Substitutions in a nanobody against ferrous iron transport protein A

The target is ferrous iron transport protein A from a Candidatus Woesearchaeota archaeon: MLLSDTTSSEKVKLVEIKDRSLKIHLLKLGIQEGDVVTISHKVSHGPFILQHKSQEIALGSKNLSQIEVRHYSN

The starting nanobody, numbered sequentially rather than by an antibody scheme, is: QVQLVESGGGLVQVGGSLRLSCVVSGSFSDNSGMGWYRQAPGKRREMVADIYYFFEEDYAGSVKGRFTISRDNAKKTSYLQMNNVKPEDTGVYYCRLFGRDEYWGQGTQVTVSS

Co-folded model of the target and the binder:
Amino acid sequence: MLLSDTTSSEKVKLVEIKDRSLKIHLLKLGIQEGDVVTISHKVSHGPFILQHKSQEIALGSKNLSQIEVRHYSN
Amino acid sequence: QVQLVESGGGLVQVGGSLRLSCVVSGSFSDNSGMGWYRQAPGKRREMVADIYYFFEEDYAGSVKGRFTISRDNAKKTSYLQMNNVKPEDTGVYYCRLFGRDEYWGQGTQVTVSS
């Protein structure tokens, strides 16, 4: 499923980052395919907050549609 | 502690241009989203523009093609370039910073006159 399809706080595994430039930018922050991240939706309609370790990143819906995820269970 | 200070508001003629600035003081992350909202008298505060990590931009339909949001992370600043302004653009413009927490500026008045 796409990251943009999530609507509540949940842990997901990053399966694929489809946009190459976005992939490179996230890699500079230490975030890559295979990582487990937490999605936080702090405001209605709009950006999601991607949490990875101590980092929090505000992503818009178009960037979220470039990221495939799956639910992560412990 | 995070504080947001808007500037650049004022009186502008219909069809004119104005540039708003918002400087963030305190903790700032390049990963945060920044945005501009506005409120006319008697109306609810509405989204005007947001800019995210990786510089994705989003605009209200009423301002598309006329307003442009941008950011300069080195200066901890977001900008709203308002072109071809209309009377309905009159209102108080608020800067917003959003990440783990959400912060608002105190607002700057924009008045469009004929």
């Amino acid at each position: 499923m796409l990251l943009s399809d999530t609507t509540s706080s949940e842990k997901v595994k990053l399966v694929e980052i489809k946009d190459r430039s976005l992939k490179i930018h996230l890699l500079k922050l230490g975030i890559q395919e295979g990582d487990v991240v937490t999605i936080s939706h702090k405001v209605s309609h709009g950006p999601f907050i991607l949490q990875h370790k101590s980092q929090e990143i505000a992503l818009g819906s178009k960037n979220l549609s470039q990221i495939e995820v799956r639910h992560y269970s412990n | 502690q995070v504080q947001l200070v808007e500037s650049g508001g004022g009186l502008v003629q219909v069809g004119g241009s104005l540039r708003l600035s918002c400087v963030v003081s305190g903790s700032f992350s390049d990963n945060s989203g920044m945005g501009w909202y506005r409120q006319a008298p008697g109306k609810r505060r509405e989204m005007v523009a947001d800019i995210y990590y990786f510089f994705e931009e989003d605009y209200a339909g009423s301002v598309k093609g006329r307003f442009t949001i941008s950011r300069d992370n080195a200066k901890k600043t977001s900008y709203l370039q308002m072109n071809n302004v209309k009377p309905e653009d009159t209102g108080v413009y608020y800067c917003r910073l959003f990440g783990r927490d959400e912060y608002w500026g105190q607002g700057t008045q924009v008045t469009v006159s004929s």

All structures and binding effects described here are predicted by computation, and none has been measured.

Variant 1. Gly33 to Ala alters a CDR1 residue that only grazes target Ala58. Predicted binding is stronger than for the starting design, and this variant becomes the incumbent. The added methyl group rests against target Pro47, probably filling a small nonpolar space that glycine leaves empty.

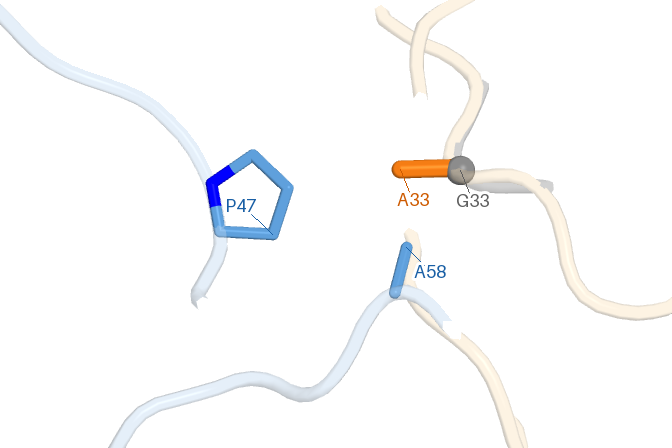
Gly33 to Ala with target Pro47 and Ala58, showing the old side chain in gray, the new one in orange and target residues in blue. Throughout, dashed lines are the polar contacts of just the one model drawn; the text counts only contacts that most of the models share.

Variant 2. Ser32 to Glu replaces the neighboring CDR1 residue, which is also in marginal contact with target Ala58. The variant has weaker predicted binding and is dropped. Glutamate makes the same faint contact and finds no partner for its charge, so the contacts offer no clear explanation.

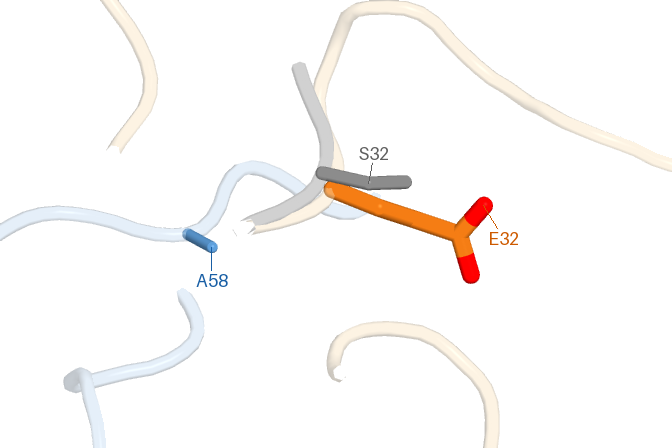
Ser32 to Glu, with target Ala58.

Variant 3. Phe54 to Lys in CDR2 is combined with Phe98 to Ile in CDR3. Phe54 lies against target Ser21, Leu22 and His25, and Phe98 against target Gly46 and Pro47. Together the substitutions weaken predicted binding, and neither is kept. Lys54 retains those three neighbors and adds a salt bridge to target Asp19 and a hydrogen bond to Ser21, while Ile98 keeps only Pro47. Elsewhere, binder Met47 and Arg96 engage target His45, and the binder's Tyr53 backbone bonds to target Asn63. The new contacts may not repay the loss of two aromatic rings, but the substitutions cannot be judged separately.

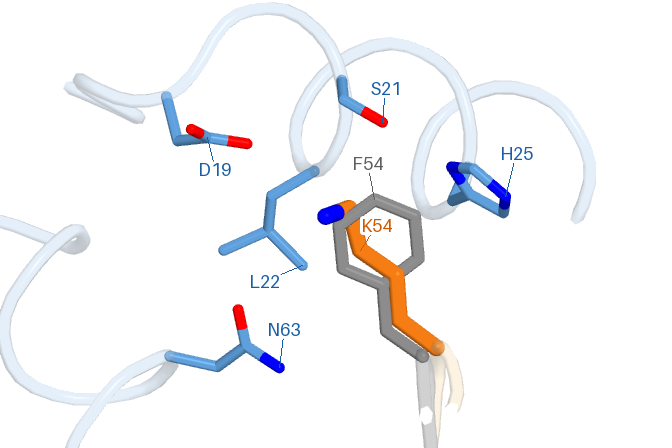
Phe54 to Lys, with target Asp19, Ser21, Leu22, His25 and Asn63.

Variant 4. Gly99 to Leu changes a CDR3 residue that brushes target Ile49 and Glu56. Predicted binding strengthens, making this the incumbent. Leu99 lies along the target strand at Glu56, Ile57 and Ala58, and the surface it buries probably accounts for the gain. Binder Asn31 gains a hydrogen bond to the backbone of target Glu56, binder Arg100 loses its backbone bond to that residue, and binder Phe98 reaches target Ile49.

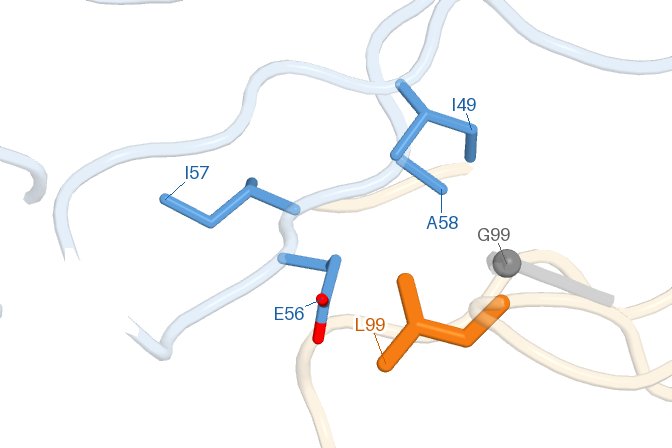
Gly99 to Leu, with target Ile49, Glu56, Ile57 and Ala58.

Variant 5. Tyr53 to Trp in CDR2 accompanies Asp101 to Ser in CDR3. Tyr53 touches target Leu29, Ile57 and Leu59, hydrogen-bonds to the His25 backbone and pairs its own backbone with that of Ala58. Asp101 has no lasting target contact. Predicted binding is stronger, and both substitutions enter the incumbent. Trp53 gives up the His25 hydrogen bond but keeps the other contacts and adds packing against target Leu22, His25 and Leu26. Ser101 stays clear of the target. Fuller coverage of the hydrophobic patch between helix and strand is a plausible cause, although a contribution from Ser101 cannot be excluded.

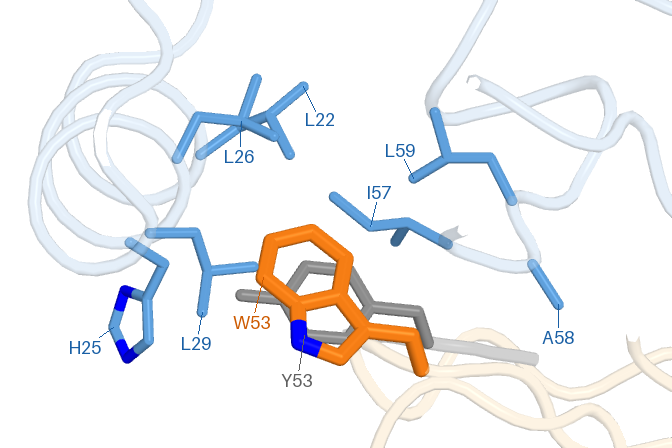
Tyr53 to Trp, with target Leu22, His25, Leu26, Leu29, Ile57, Ala58 and Leu59.

Variant 6. Phe54 to Asn puts a small amide in place of the ring that touches target Ser21, Leu22 and His25. Predicted binding is much weaker, so the incumbent stands. Asn54 only skims target Asn63. Binder Trp53 loses target Leu26 and Leu29 and engages Asn63, while binder Asn31 trades its hydrogen bond to the target's Glu56 backbone for one to His25. Losing nonpolar surface at position 54 appears to unsettle the neighboring packing as well.

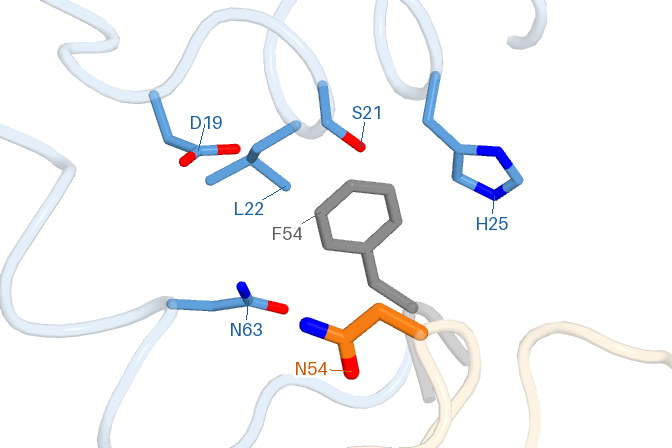
Phe54 to Asn, with target Asp19, Ser21, Leu22, His25 and Asn63.

Variant 7. Ser32 to Gly removes the side chain from a residue that just reaches target Ala58. Weaker predicted binding rules the variant out. The faint contact is unchanged and does not explain the result. Since glutamate also fares worse here, serine may help maintain the shape of CDR1.

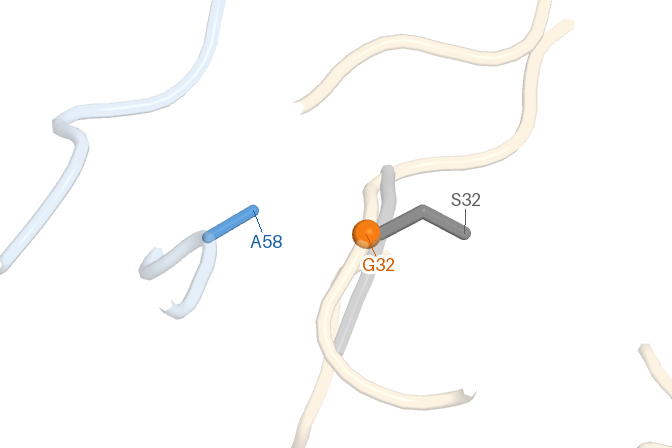
Ser32 to Gly, with target Ala58.

Variant 8. Phe54 to Trp enlarges the aromatic group beside target Ser21, Leu22 and His25. Binding is predicted to be weaker, and Phe54 stays. Trp54 contacts Leu22 and His25 but no longer Ser21. The indole may be too bulky to sit well here, in contrast to the adjacent position 53.

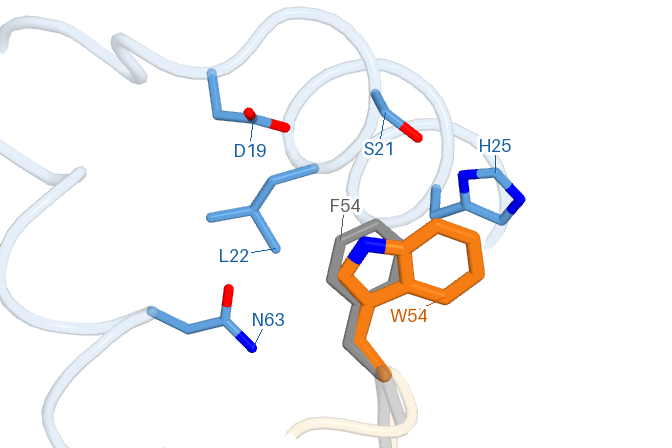
Phe54 to Trp, with target Asp19, Ser21, Leu22, His25 and Asn63.

Variant 9. Ala33 to Ile replaces the methyl group resting on target Pro47 with a larger, branched side chain. Predicted binding weakens sharply, and the substitution is discarded. The complex cannot be modelled with confidence, so no new contacts can be assigned. Taken with variant 1, this suggests a space that holds a methyl group and little more.

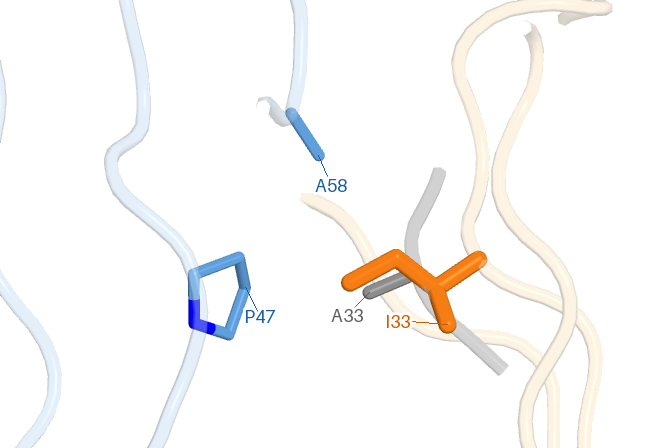
Ala33 to Ile, with target Pro47 and Ala58.

Variant 10. Tyr52 to Val shortens a CDR2 residue that spans target Pro47, Leu59 and Gly60. The result is far weaker predicted binding, and the incumbent is retained. Val52 touches Pro47, Ala58 and Leu59 but misses Gly60. Binder Leu99 gains target Ile49, while binder Trp53 loses both target Leu22 and its backbone hydrogen bond to Ala58. The tyrosine ring probably helps seat CDR2 against the strand in addition to supplying its own contacts.

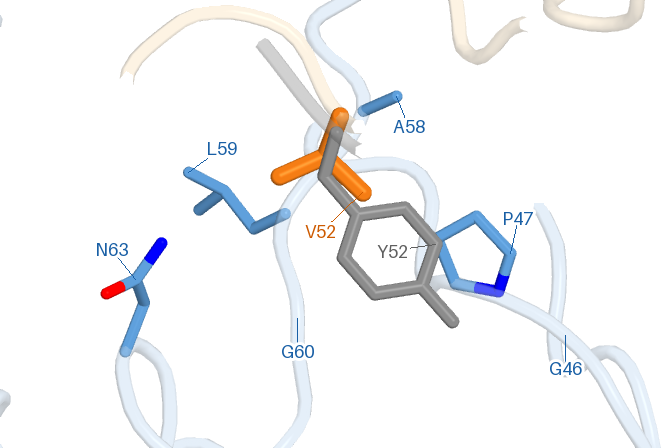
Tyr52 to Val, with target Gly46, Pro47, Ala58, Leu59, Gly60 and Asn63.

Variant 11. Glu56 to Ser in CDR2 is paired with Arg100 to Gly in CDR3. Binder Glu56 lies against target Gly60 and Lys62 and hydrogen-bonds to the backbones of Lys62 and Asn63 and to the Asn63 side chain. Binder Arg100 forms a salt bridge with the target's own Glu56. The pair is much weaker in predicted binding and is not carried forward. Ser56 keeps only a contact with Lys62, and Gly100 merely grazes target Ile49 and Glu56. Two sets of polar interactions disappear at once, which probably explains the loss without revealing which matters more.

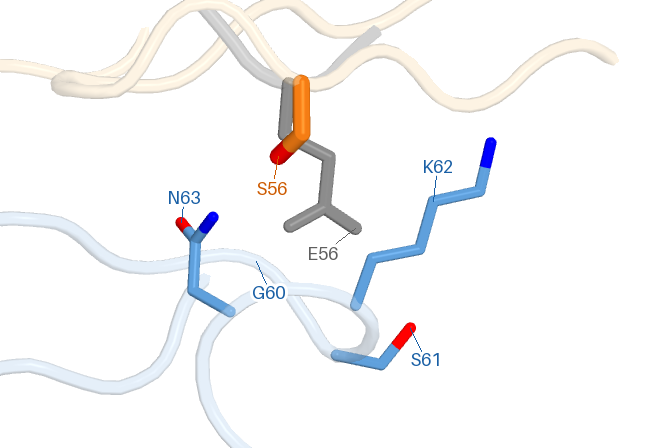
Binder Glu56 to Ser, with target Gly60, Ser61, Lys62 and Asn63.

Variant 12. Asn31 to Lys alters a CDR1 residue that touches target Ile57, hydrogen-bonds to the target's Glu56 backbone and pairs backbones with Ala58. Predicted binding is essentially unchanged, and Asn31 is kept. Lys31 preserves the Ile57 contact and the backbone pairing, and exchanges the other hydrogen bond for packing against target Leu29 and Glu56. The gains and losses seem to balance.

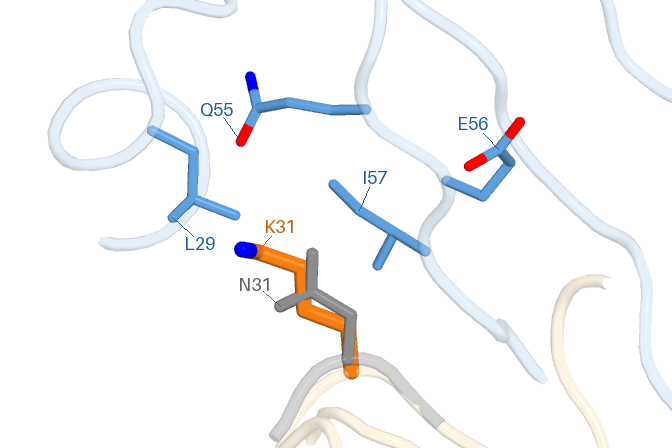
Asn31 to Lys, with target Leu29, Gln55, Glu56 and Ile57.

Variant 13. Phe54 to Val places a small aliphatic group where the ring meets target Ser21, Leu22 and His25. Predicted binding stays about level, leaving the incumbent in place. Val54 contacts only His25, so the ring's wider reach appears dispensable. Valine is close to asparagine in size, and their different outcomes suggest that nonpolar character matters here.

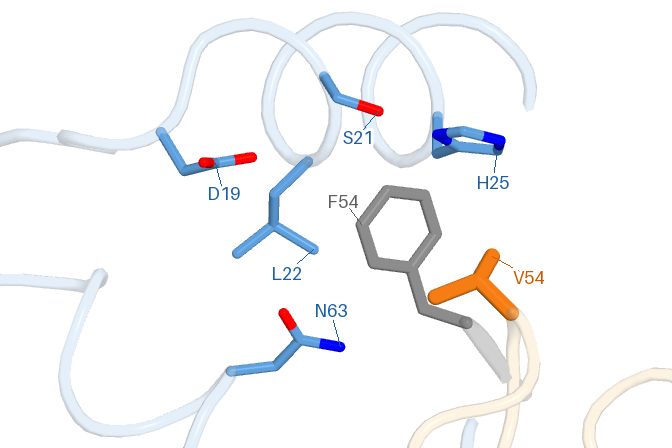
Phe54 to Val, with target Asp19, Ser21, Leu22, His25 and Asn63.

Variant 14. Tyr52 to Gln substitutes a flexible polar side chain for the ring covering target Pro47, Leu59 and Gly60. Predicted binding is far weaker, and Tyr52 remains. The modelled placement is too uncertain for its contacts to be read. With valine and glutamine both costly, this position probably needs a broad, flat side chain.

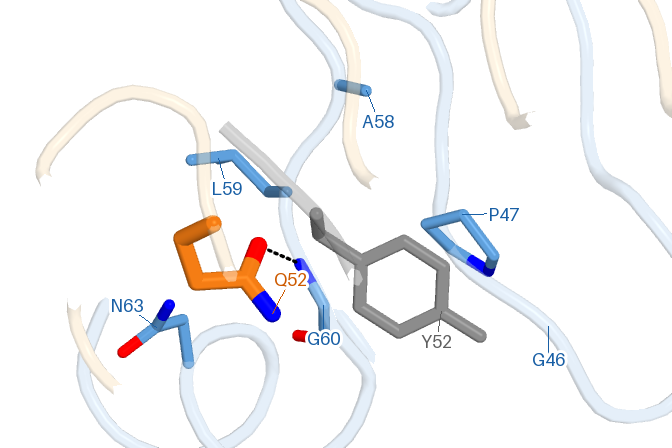
Tyr52 to Gln, with target Gly46, Pro47, Ala58, Leu59, Gly60 and Asn63.

Variant 15. Phe54 to Leu exchanges the ring next to target Ser21, Leu22 and His25 for a medium-sized aliphatic group. Stronger predicted binding makes this variant the incumbent. Like valine, Leu54 touches only His25, so the contacts alone do not account for the gain. Leucine may fit the helix surface best, being nonpolar, longer than valine and less bulky than phenylalanine or tryptophan.

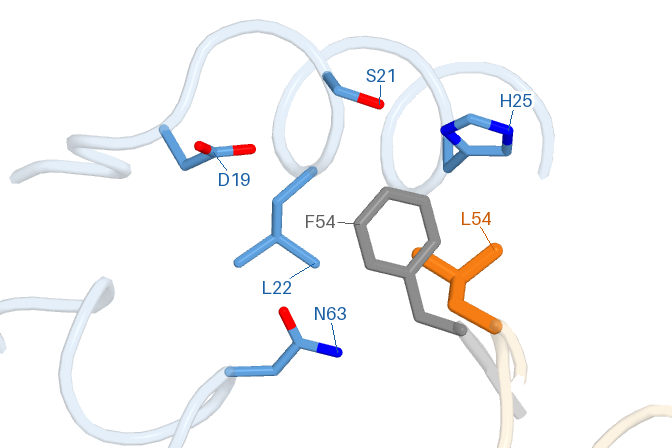
Phe54 to Leu, with target Asp19, Ser21, Leu22, His25 and Asn63.

Variant 16. Asp50 to Glu lengthens an acidic CDR2 residue at the fringe of target His45 and Gly46. There is no appreciable change in predicted binding, and the substitution is not adopted. Glu50 brushes Gly46 and Pro47 instead. Both acids carry the same charge and neither engages this loop firmly, which may explain the tie.

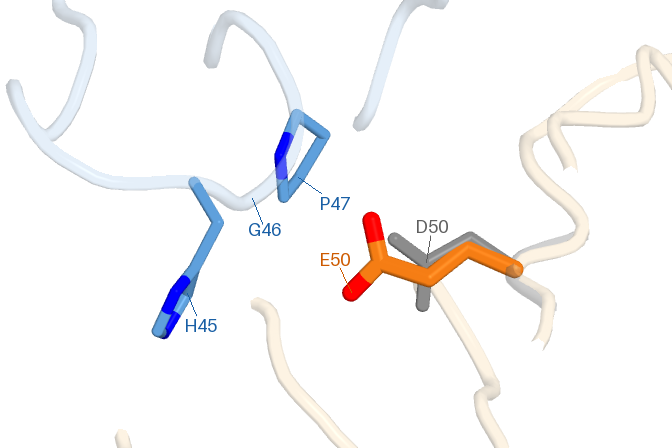
Asp50 to Glu, with target His45, Gly46 and Pro47.

Variant 17. Glu57 to Lys reverses the charge of a CDR2 residue in slight contact with target Lys62. Predicted binding is comparable to that of the incumbent, which is retained. Lys57 has no persistent target contact, suggesting that the original proximity of opposite charges contributes little.

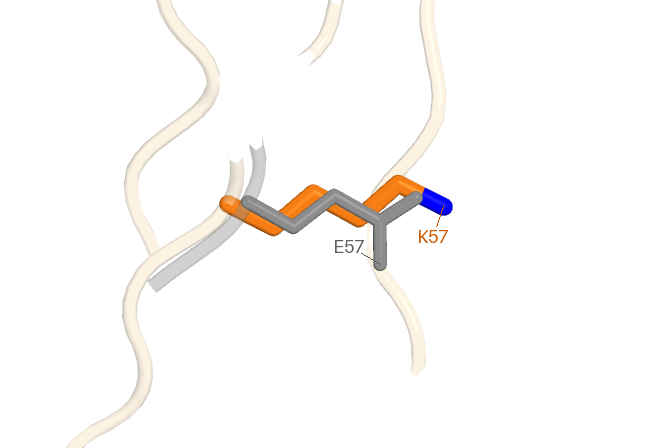
Binder Glu57 to Lys, with no target residue near enough to be drawn.

Variant 18. Asp58 to Glu extends a CDR2 residue that lightly touches target His45. Predicted binding holds steady, and Asp58 stays. Glu58 makes no sustained target contact, although binder framework residue Tyr37 now meets His45. Position 58 is probably too peripheral for this conservative change to matter.

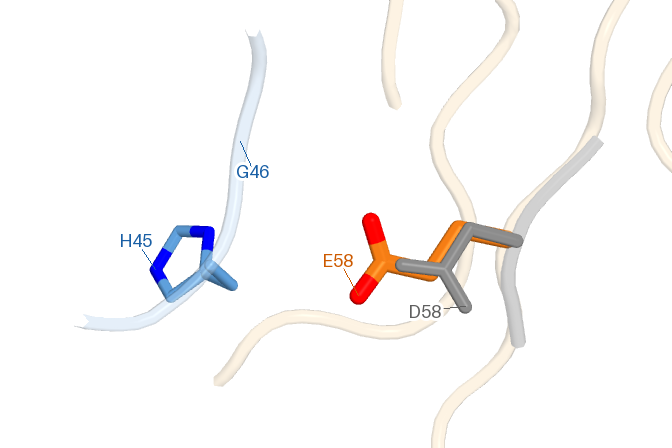
Binder Asp58 to Glu, with target His45 and Gly46.

The best design overall is variant 15, which carries Gly33 to Ala, Tyr53 to Trp, Phe54 to Leu, Gly99 to Leu and Asp101 to Ser. Its predicted binding is much stronger than that of the starting design, and its interface is modelled with confidence.

Its sequence is: QVQLVESGGGLVQVGGSLRLSCVVSGSFSDNSAMGWYRQAPGKRREMVADIYWLFEEDYAGSVKGRFTISRDNAKKTSYLQMNNVKPEDTGVYYCRLFLRSEYWGQGTQVTVSS

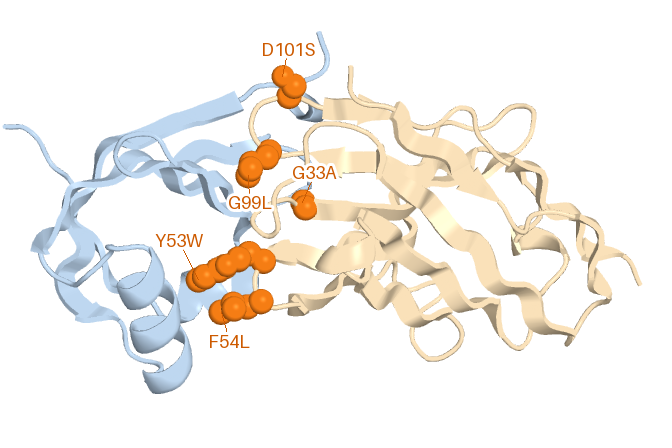
The final complex, with the target in pale blue, the binder in pale orange and side chains that differ from the start as orange spheres.

The predictions favor a binder that covers the target's nonpolar surface with closely sized side chains while binder residues 31 and 53 make backbone hydrogen bonds to target Ala58. In the binder, Tyr52 supplies a ring across target Pro47, Leu59 and Gly60, and Trp53, introduced together with Ser101, covers the patch formed by target Leu22, His25, Leu26, Leu29, Ile57 and Leu59. Position 54 does best with leucine against target His25, and position 33 with alanine against Pro47. Leucine is preferred to glycine at position 99 along the target strand, next to Phe98 on target Pro47 and Ile49.

Polar contacts flank this core. Binder Glu56 hydrogen-bonds to the target backbone from Ser61 to Asn63, and Arg100 forms a salt bridge with target Glu56, a pair of binder residues that the predictions favor keeping. Binder Glu102 also pairs with target Lys42, although the like charge of binder Arg96 lies nearby. The substitutions tried at binder positions 31, 50, 57 and 58 make little difference. The predictions argue against a bulky residue at 33, loss of the ring at 52, a small polar or oversized residue at 54, and glutamate or glycine in place of Ser32.